# Mutating an antibody Fv against a plasmid stabilization protein

The target is a bacterial plasmid stabilization protein. Its site combines an arginine-rich helix with neighbouring strands and loops.

Target sequence: MSVRYTPRARRHLDGIAAFISAHNEEAARRVGVRIRETIELLAEFPRMGHKGTVSHTLEMVVPGLPFIVVYRVDSNGGQENLIVLGIYHCAQLRPAKSQ

Starting antibody Fv: VH: EVQLVESGGGLVQPGGSLRLSCAASGFTFGNYDMNWVRQAPGKGLEWVSYIQYFWGKTYYADSVKGRFTISRDNAKNSLYLQMNSLRAEDTAVYYCARISDESPESDPFDHWGQGTLVTVSS VL: DIQLTQSPSSLSASVGDRVTITCQASQDIESYFNWYQQKPGKAPKLLIYDATTLHTGVPSRFSGSGSGTDFTFTISSLQPEDIATYYCQQSYDPYPFTFGGGTKVEIK

Predicted structure:
Amino acid sequence: MSVRYTPRARRHLDGIAAFISAHNEEAARRVGVRIRETIELLAEFPRMGHKGTVSHTLEMVVPGLPFIVVYRVDSNGGQENLIVLGIYHCAQLRPAKSQ
Amino acid sequence: EVQLVESGGGLVQPGGSLRLSCAASGFTFGNYDMNWVRQAPGKGLEWVSYIQYFWGKTYYADSVKGRFTISRDNAKNSLYLQMNSLRAEDTAVYYCARISDESPESDPFDHWGQGTLVTVSS
Amino acid sequence: DIQLTQSPSSLSASVGDRVTITCQASQDIESYFNWYQQKPGKAPKLLIYDATTLHTGVPSRFSGSGSGTDFTFTISSLQPEDIATYYCQQSYDPYPFTFGGGTKVEIK
């Protein structure tokens, strides 16, 4: 399925990249690659994530890094899209209230 | 319960400086992205600046780039706007505004302070 | 920058009238779009986010519709406390976030 990023998710990626690259540009590049690879995997297997705190959202930890991808699956006109809603550091996680 | 209170406005000459503050209470300030928005007398709303809560990435309107600096101190629940090289067209009421986490997609400004007036005049 | 053209700039209506305000974006912004109310001397308040979703505590007489470039805000039955200026806002391109020019609503 195709992948789309919300404006919020794009700002999250900008902030992550800017923060890490101020200290280590190569690390910022590798973190960016790992996040994108995780999102591509979710496009193939969208139910790998766990239920998010907001209705109809899912969450997936980026393997080996302290980042969470928040996303949903959208069906519009019979085409499914993976909509990336945000990317958070694990220290930013809000408690899951429905759990 | 959510409260945002701006302060630091006043009368200043062109070329002068002011530092605005926004004191937050009733929510976990350190988990919210924040904005400054201004409104010239009798005019509409103009977005000024934005700061992320965790990464600290900042953004500015073209009209204020290089002159204004947004910052925050999450331990003090405070947002700041340092305004340098002030011009007459910067005269406005300045609001701080919180980005809601209620929408998973858009970024509505769900709480605003009462505003603080900045007047730039000879 | 995304420009928002809001119409009309002002209107007068009687209590109980249906009021409609439009906002047109200079490009497709999907539904990353919000409406605010600003009463005289007060800060703006969020009414509607994501083009159509009523913010918590907002009376049901307020509604929003549209997506893409054309958005509409409606007060189904105007009340005296609805005297305010109404602003549209896009959150599709946040640098800058932009607002419409406002619509001042008055009671006849």

Every structure and binding effect described here is predicted by computation, and none is measured. Numbering is sequential along each chain. Antibody residues are marked heavy or light, and unmarked residues belong to the target. Each variant is made from the best design so far and compared with it.

## 1. Heavy Y53N and I99L

Heavy Tyr53, in CDR-H2, lies against Gln92 and hydrogen-bonds to it, while heavy Ile99, in CDR-H3, has no stable target contact. Predicted binding is essentially unchanged, and the starting design stays. The asparagine only grazes Gln92, as the leucine does Arg11, so neither appears to add much.

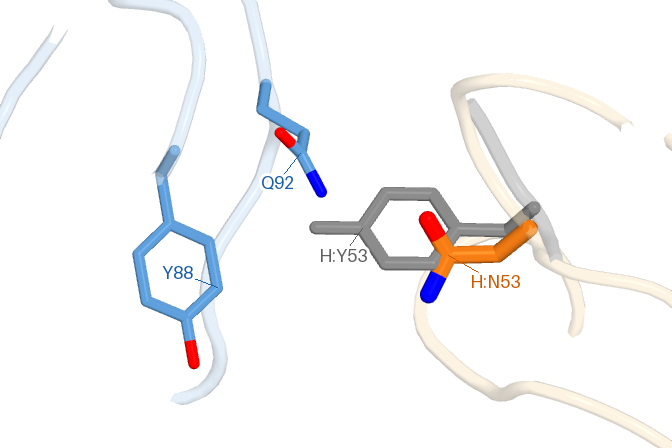
Heavy Y53N, with the old side chain in gray, the new one in orange, and target residues Tyr88 and Gln92 in blue. In every panel, a dashed line is a polar contact in that particular model; the discussion ignores those that don't recur across predictions.

## 2. Heavy Y53N

Here the tyrosine that contacts Gln92 is replaced alone. Predicted binding is again about the same, and the mutation is not kept. Asparagine gives up nearly all contact with Gln92, suggesting that this interaction contributes little in the starting design.

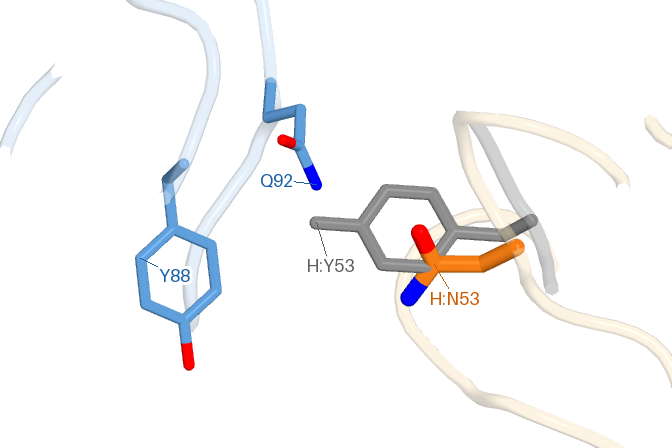
Heavy Y53N beside Tyr88 and Gln92.

## 3. Heavy I99V and light E30D

Both mutations shorten a side chain. Heavy Ile99 makes no lasting target contact, and light Glu30, in CDR-L1, forms a salt bridge with Arg4. The variant is predicted to bind better, and both mutations are carried forward.

Aspartate keeps the salt bridge, and valine stays clear of the target. Elsewhere, heavy Tyr59 meets Arg11, light Tyr32 meets Thr6, and light Tyr92 gains a backbone hydrogen bond to Arg10. Shorter side chains may let the loops settle closer, though neither mutation can be credited alone.

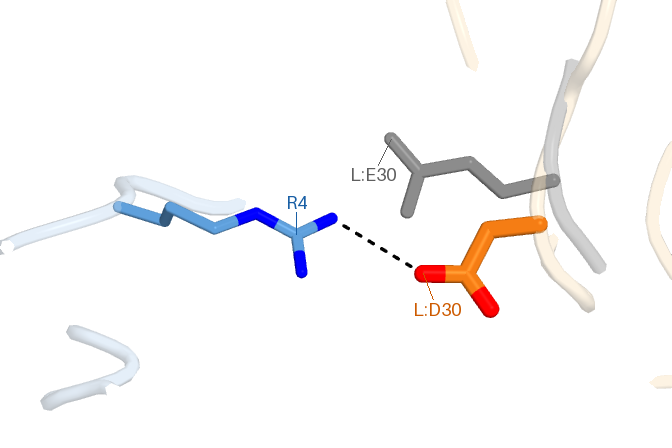
Light E30D beside Arg4.

## 4. Heavy Y50L and D107E

Heavy Tyr50, in CDR-H2, rests on Arg11 and hydrogen-bonds to it. Heavy Asp107, in CDR-H3, forms salt bridges with Arg8 and Arg11. Predicted binding is reduced. Leucine scarcely reaches Arg11, and glutamate keeps the bridge to Arg11 but loses that to Arg8. Either change could loosen the hold on these arginines.

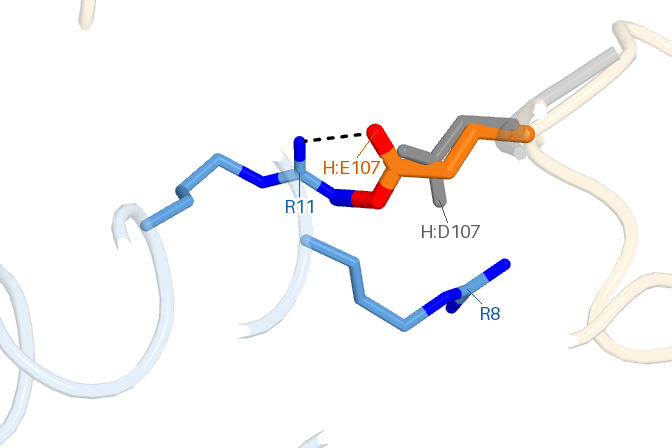
Heavy D107E with Arg8 and Arg11.

## 5. Heavy Q52Y and Y53K

Heavy Gln52 touches Arg11 and hydrogen-bonds to its backbone, while heavy Tyr53 now hydrogen-bonds to both Gln92 and the Leu93 backbone. The variant is predicted to bind far worse. Its complex cannot be modelled reliably, leaving the new contacts unknown. A bulky ring might crowd the helix, or lysine might be repelled by this basic site.

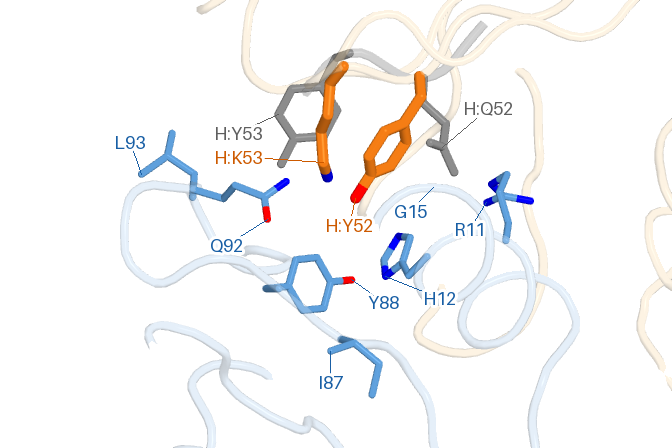
Heavy Q52Y and Y53K among residues including Arg11, His12, Gln92 and Leu93.

## 6. Heavy D33Y and S100D

Heavy Asp33, in CDR-H1, forms a salt bridge with Arg11, and heavy Ser100, in CDR-H3, brushes Arg8. Predicted binding holds about level, so neither mutation is kept. Tyrosine trades the bridge for a hydrogen bond to His12, and its neighbours reach Lys97, while the new aspartate hardly engages Arg8. Gains and losses may cancel.

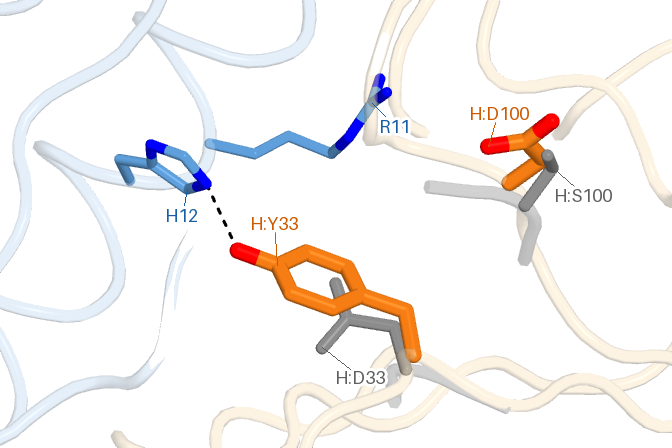
Heavy D33Y and S100D with Arg11 and His12.

## 7. Heavy W55V and light Y32H

Heavy Trp55, in CDR-H2, covers Gly15, Ile16, Phe19, Phe67 and His89. Light Tyr32, in CDR-L1, rests on Thr6 and Pro7. Predicted binding is greatly reduced, and no dependable binding arrangement emerges. Valine is probably too small for the largely hydrophobic patch under the tryptophan, although the histidine may share the blame.

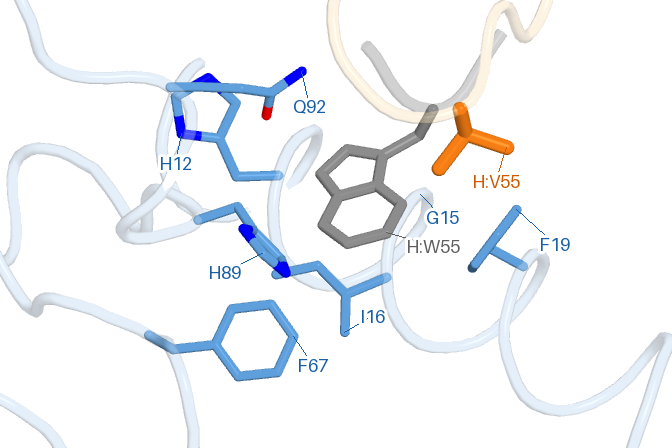
Heavy W55V among residues including Gly15, Ile16, Phe19, Phe67 and His89.

## 8. Light S91D

Light Ser91, in CDR-L3, makes marginal contact with Pro7. The mutation leaves predicted binding about the same and is not retained. Aspartate is equally peripheral and forms no salt bridge with the target, suggesting that added negative charge needs a partner within reach.

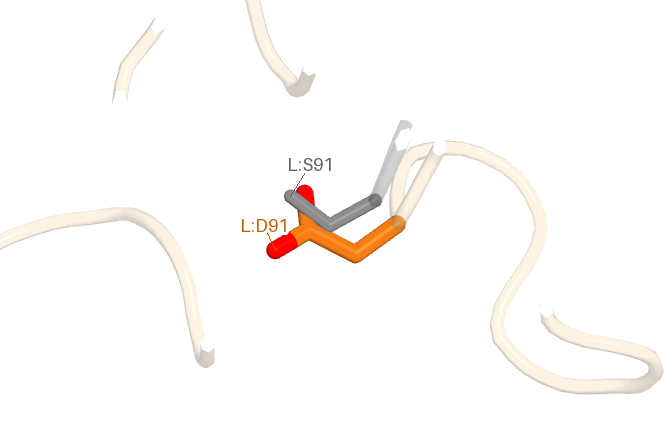
Light S91D, with no target residue close enough to be drawn.

## 9. Heavy K57V

Heavy Lys57, in CDR-H2, lies against Gly15. With valine, the Fv is predicted to bind worse. The Gly15 contact survives, but light Tyr32 loses Thr6 and light Tyr92 loses its hydrogen bond to Arg10. The local contacts do not explain the result; the whole Fv may shift.

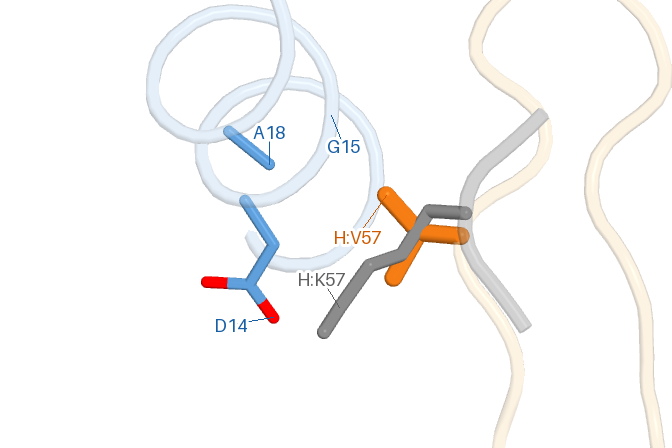
Heavy K57V near Asp14, Gly15 and Ala18.

## 10. Heavy E105L and light D30L

Heavy Glu105, in CDR-H3, forms a salt bridge with Arg72 and touches Leu85, while light Asp30 pairs with Arg4. Replacing both acids reduces predicted binding. Heavy Leu105 only skims its former partners, and light Leu30 touches Arg4 without balancing its charge. Losing one or both salt bridges is the likely cost.

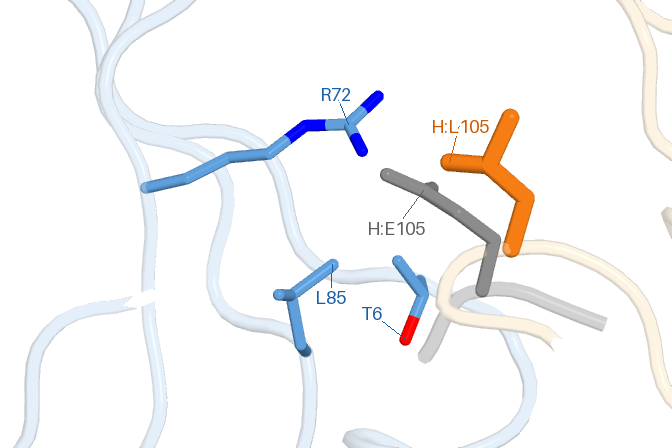
Heavy E105L with Thr6, Arg72 and Leu85.

## 11. Heavy S103G and light Y32D

Heavy Ser103, in CDR-H3, makes a backbone hydrogen bond to Arg8, and light Tyr32 covers Thr6 and Pro7. This pair is predicted to bind worse. Aspartate retains only Pro7, and the backbone bonds to Arg8 move from heavy positions 103 and 106 to heavy Ser100 and Asp101. A more flexible loop, the missing ring, or both may be responsible.

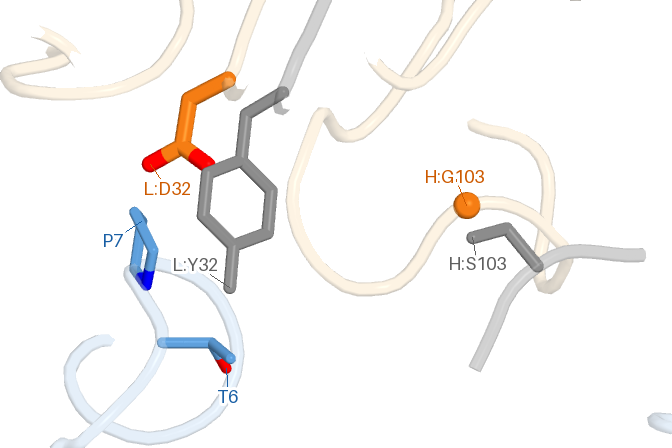
Light Y32D and heavy S103G with Thr6 and Pro7.

## 12. Heavy D107Q

This mutation neutralizes the aspartate that bridges Arg8 and Arg11. Predicted binding falls sharply. Glutamine still touches both arginines and hydrogen-bonds to Arg11, but the salt bridges disappear. Since the earlier variant with the similarly sized glutamate suffers less, negative charge is probably the main requirement here.

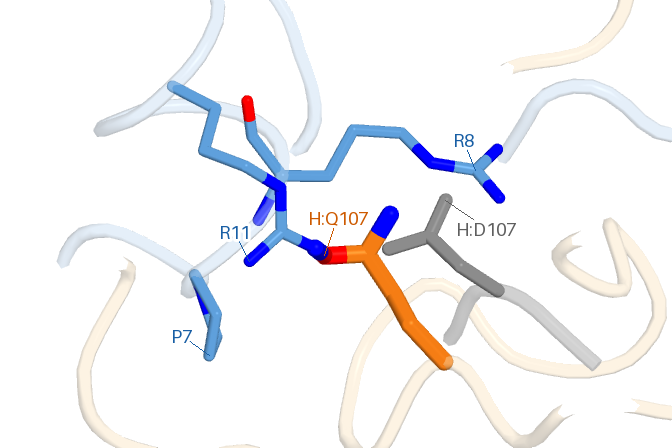
Heavy D107Q with Pro7, Arg8 and Arg11.

## 13. Heavy E105D and light F33L

Heavy Glu105 engages Arg72 and Leu85, whereas light Phe33, in CDR-L1, has no persistent target contact. The variant is predicted to bind worse. Aspartate preserves the salt bridge but loses Leu85, so length may matter. Light Leu33 stays off the target but could also contribute, since neighbouring light Tyr32 loses Thr6.

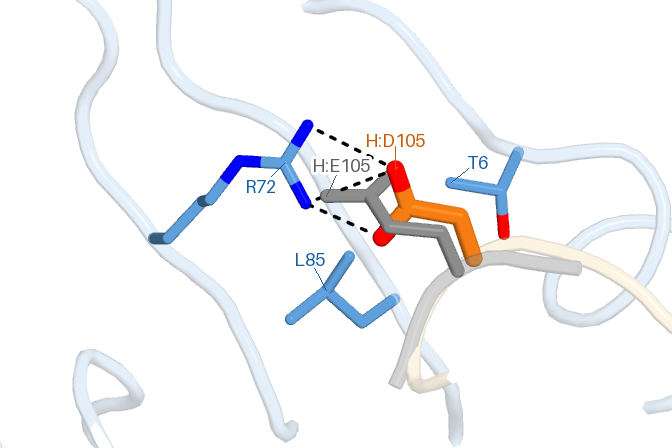
Heavy E105D with Thr6, Arg72 and Leu85.

## 14. Light Y92N

Light Tyr92, in CDR-L3, hydrogen-bonds to Arg10 through its backbone. Predicted binding is roughly unchanged, and the best design so far remains variant 3. Asparagine makes the same bond, which suggests that the ring is dispensable.

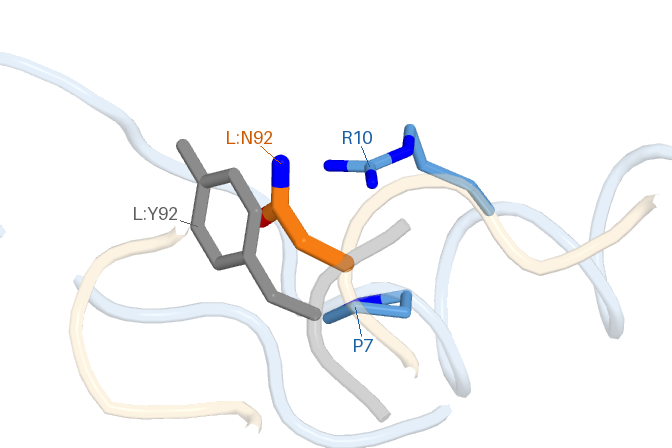
Light Y92N near Pro7 and Arg10.

## 15. Heavy E102L and S106M

In CDR-H3, heavy Glu102 has no consistent target contact, and heavy Ser106 makes a backbone hydrogen bond to Arg8. Predicted binding is improved, making this the best design so far.

Leucine merely grazes Ser98, and methionine brushes Arg8 without the hydrogen bond. Between them, however, heavy Pro104 gains contact with Thr57 and heavy Glu105 with Thr6. The benefit may come from reseating the loop, and it cannot be assigned to either mutation.

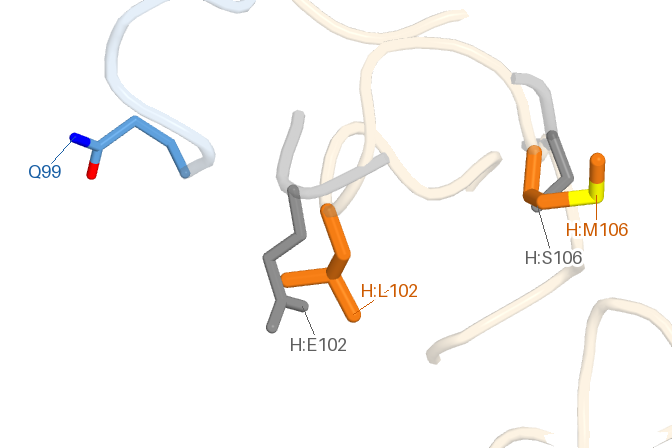
Heavy S106M and E102L with Gln99.

## 16. Heavy Y59V and D107E

Heavy Tyr59, in CDR-H2, now touches Asp14 and hydrogen-bonds to it, while heavy Asp107 bridges Arg8 and Arg11. Together the mutations reduce predicted binding. Glutamate keeps both salt bridges this time, but valine loses hold of the target. The lost tyrosine is a plausible cause, though a cost from the longer acid cannot be excluded.

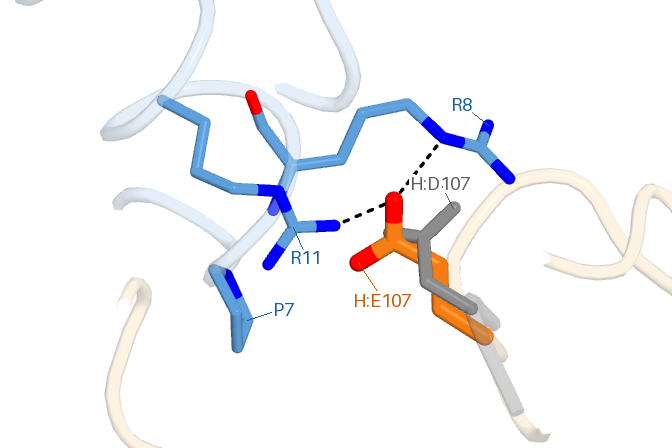
Heavy D107E with Pro7, Arg8 and Arg11.

## 17. Heavy Y53K and D101T

Heavy Tyr53 hydrogen-bonds to Gln92 and the Leu93 backbone, and heavy Asp101, in CDR-H3, just reaches Arg8. The variant is predicted to bind worse. Lysine loses both bonds, threonine skims Pro95 and Ala96, and light Asp30 loses its bridge to Arg4. Both mutations make the Fv less negative, which may suit this basic site poorly.

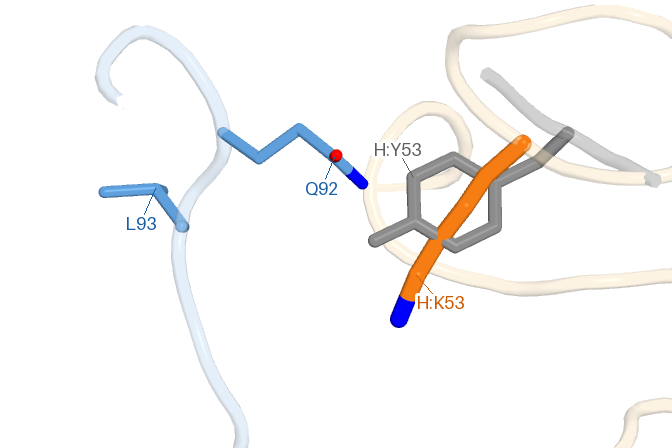
Heavy Y53K beside Gln92 and Leu93.

## 18. Light Y92G

This mutation removes the side chain of light Tyr92, whose backbone hydrogen-bonds to Arg10. The variant is predicted to bind better and is kept. The bond persists, while light Pro94 now rests against Arg10 and Arg11 and gains a backbone hydrogen bond to the latter. Because asparagine brings no gain in the earlier background, glycine's small size or backbone freedom may be what draws the loop in.

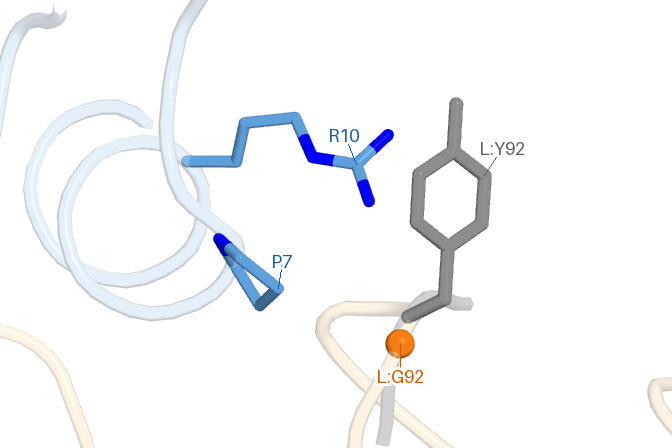
Light Y92G near Pro7 and Arg10.

## Final design

Variant 18 is the best overall and is predicted to bind far better than the start, with a confidently modelled interface. It carries heavy I99V, E102L and S106M, and light E30D and Y92G.

Final sequence: VH: EVQLVESGGGLVQPGGSLRLSCAASGFTFGNYDMNWVRQAPGKGLEWVSYIQYFWGKTYYADSVKGRFTISRDNAKNSLYLQMNSLRAEDTAVYYCARVSDLSPEMDPFDHWGQGTLVTVSS VL: DIQLTQSPSSLSASVGDRVTITCQASQDIDSYFNWYQQKPGKAPKLLIYDATTLHTGVPSRFSGSGSGTDFTFTISSLQPEDIATYYCQQSGDPYPFTFGGGTKVEIK

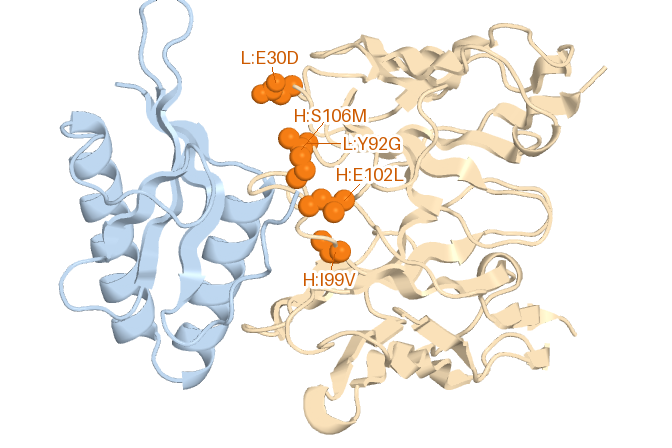
The final complex, with the target in pale blue, the Fv in pale orange, and side chains that differ from the start as orange spheres.

## What this target wants from a binder

The predictions favor acids placed directly against the target's arginines. The clearest case is heavy Asp107, which pairs with Arg8 and Arg11. Paired mutations also support the reach of heavy Glu105 toward Arg72 and Leu85, and an acid at light position 30 facing Arg4.

Aromatic residues appear to supply much of the packing: heavy Trp55 on the hydrophobic patch, heavy Tyr50 on Arg11, heavy Tyr59 by Arg11 and Asp14, and light Tyr32 on Thr6 and Pro7. Each is tested only alongside another mutation.

The predicted gains preserve these anchors and seem to refine the loops around them, as with glycine at light position 92 and the hydrophobic pair at heavy positions 102 and 106. The predictions argue against neutralizing the paired acids, shrinking the aromatic anchors, placing valine at heavy position 57, or using either tested combination with lysine at heavy position 53.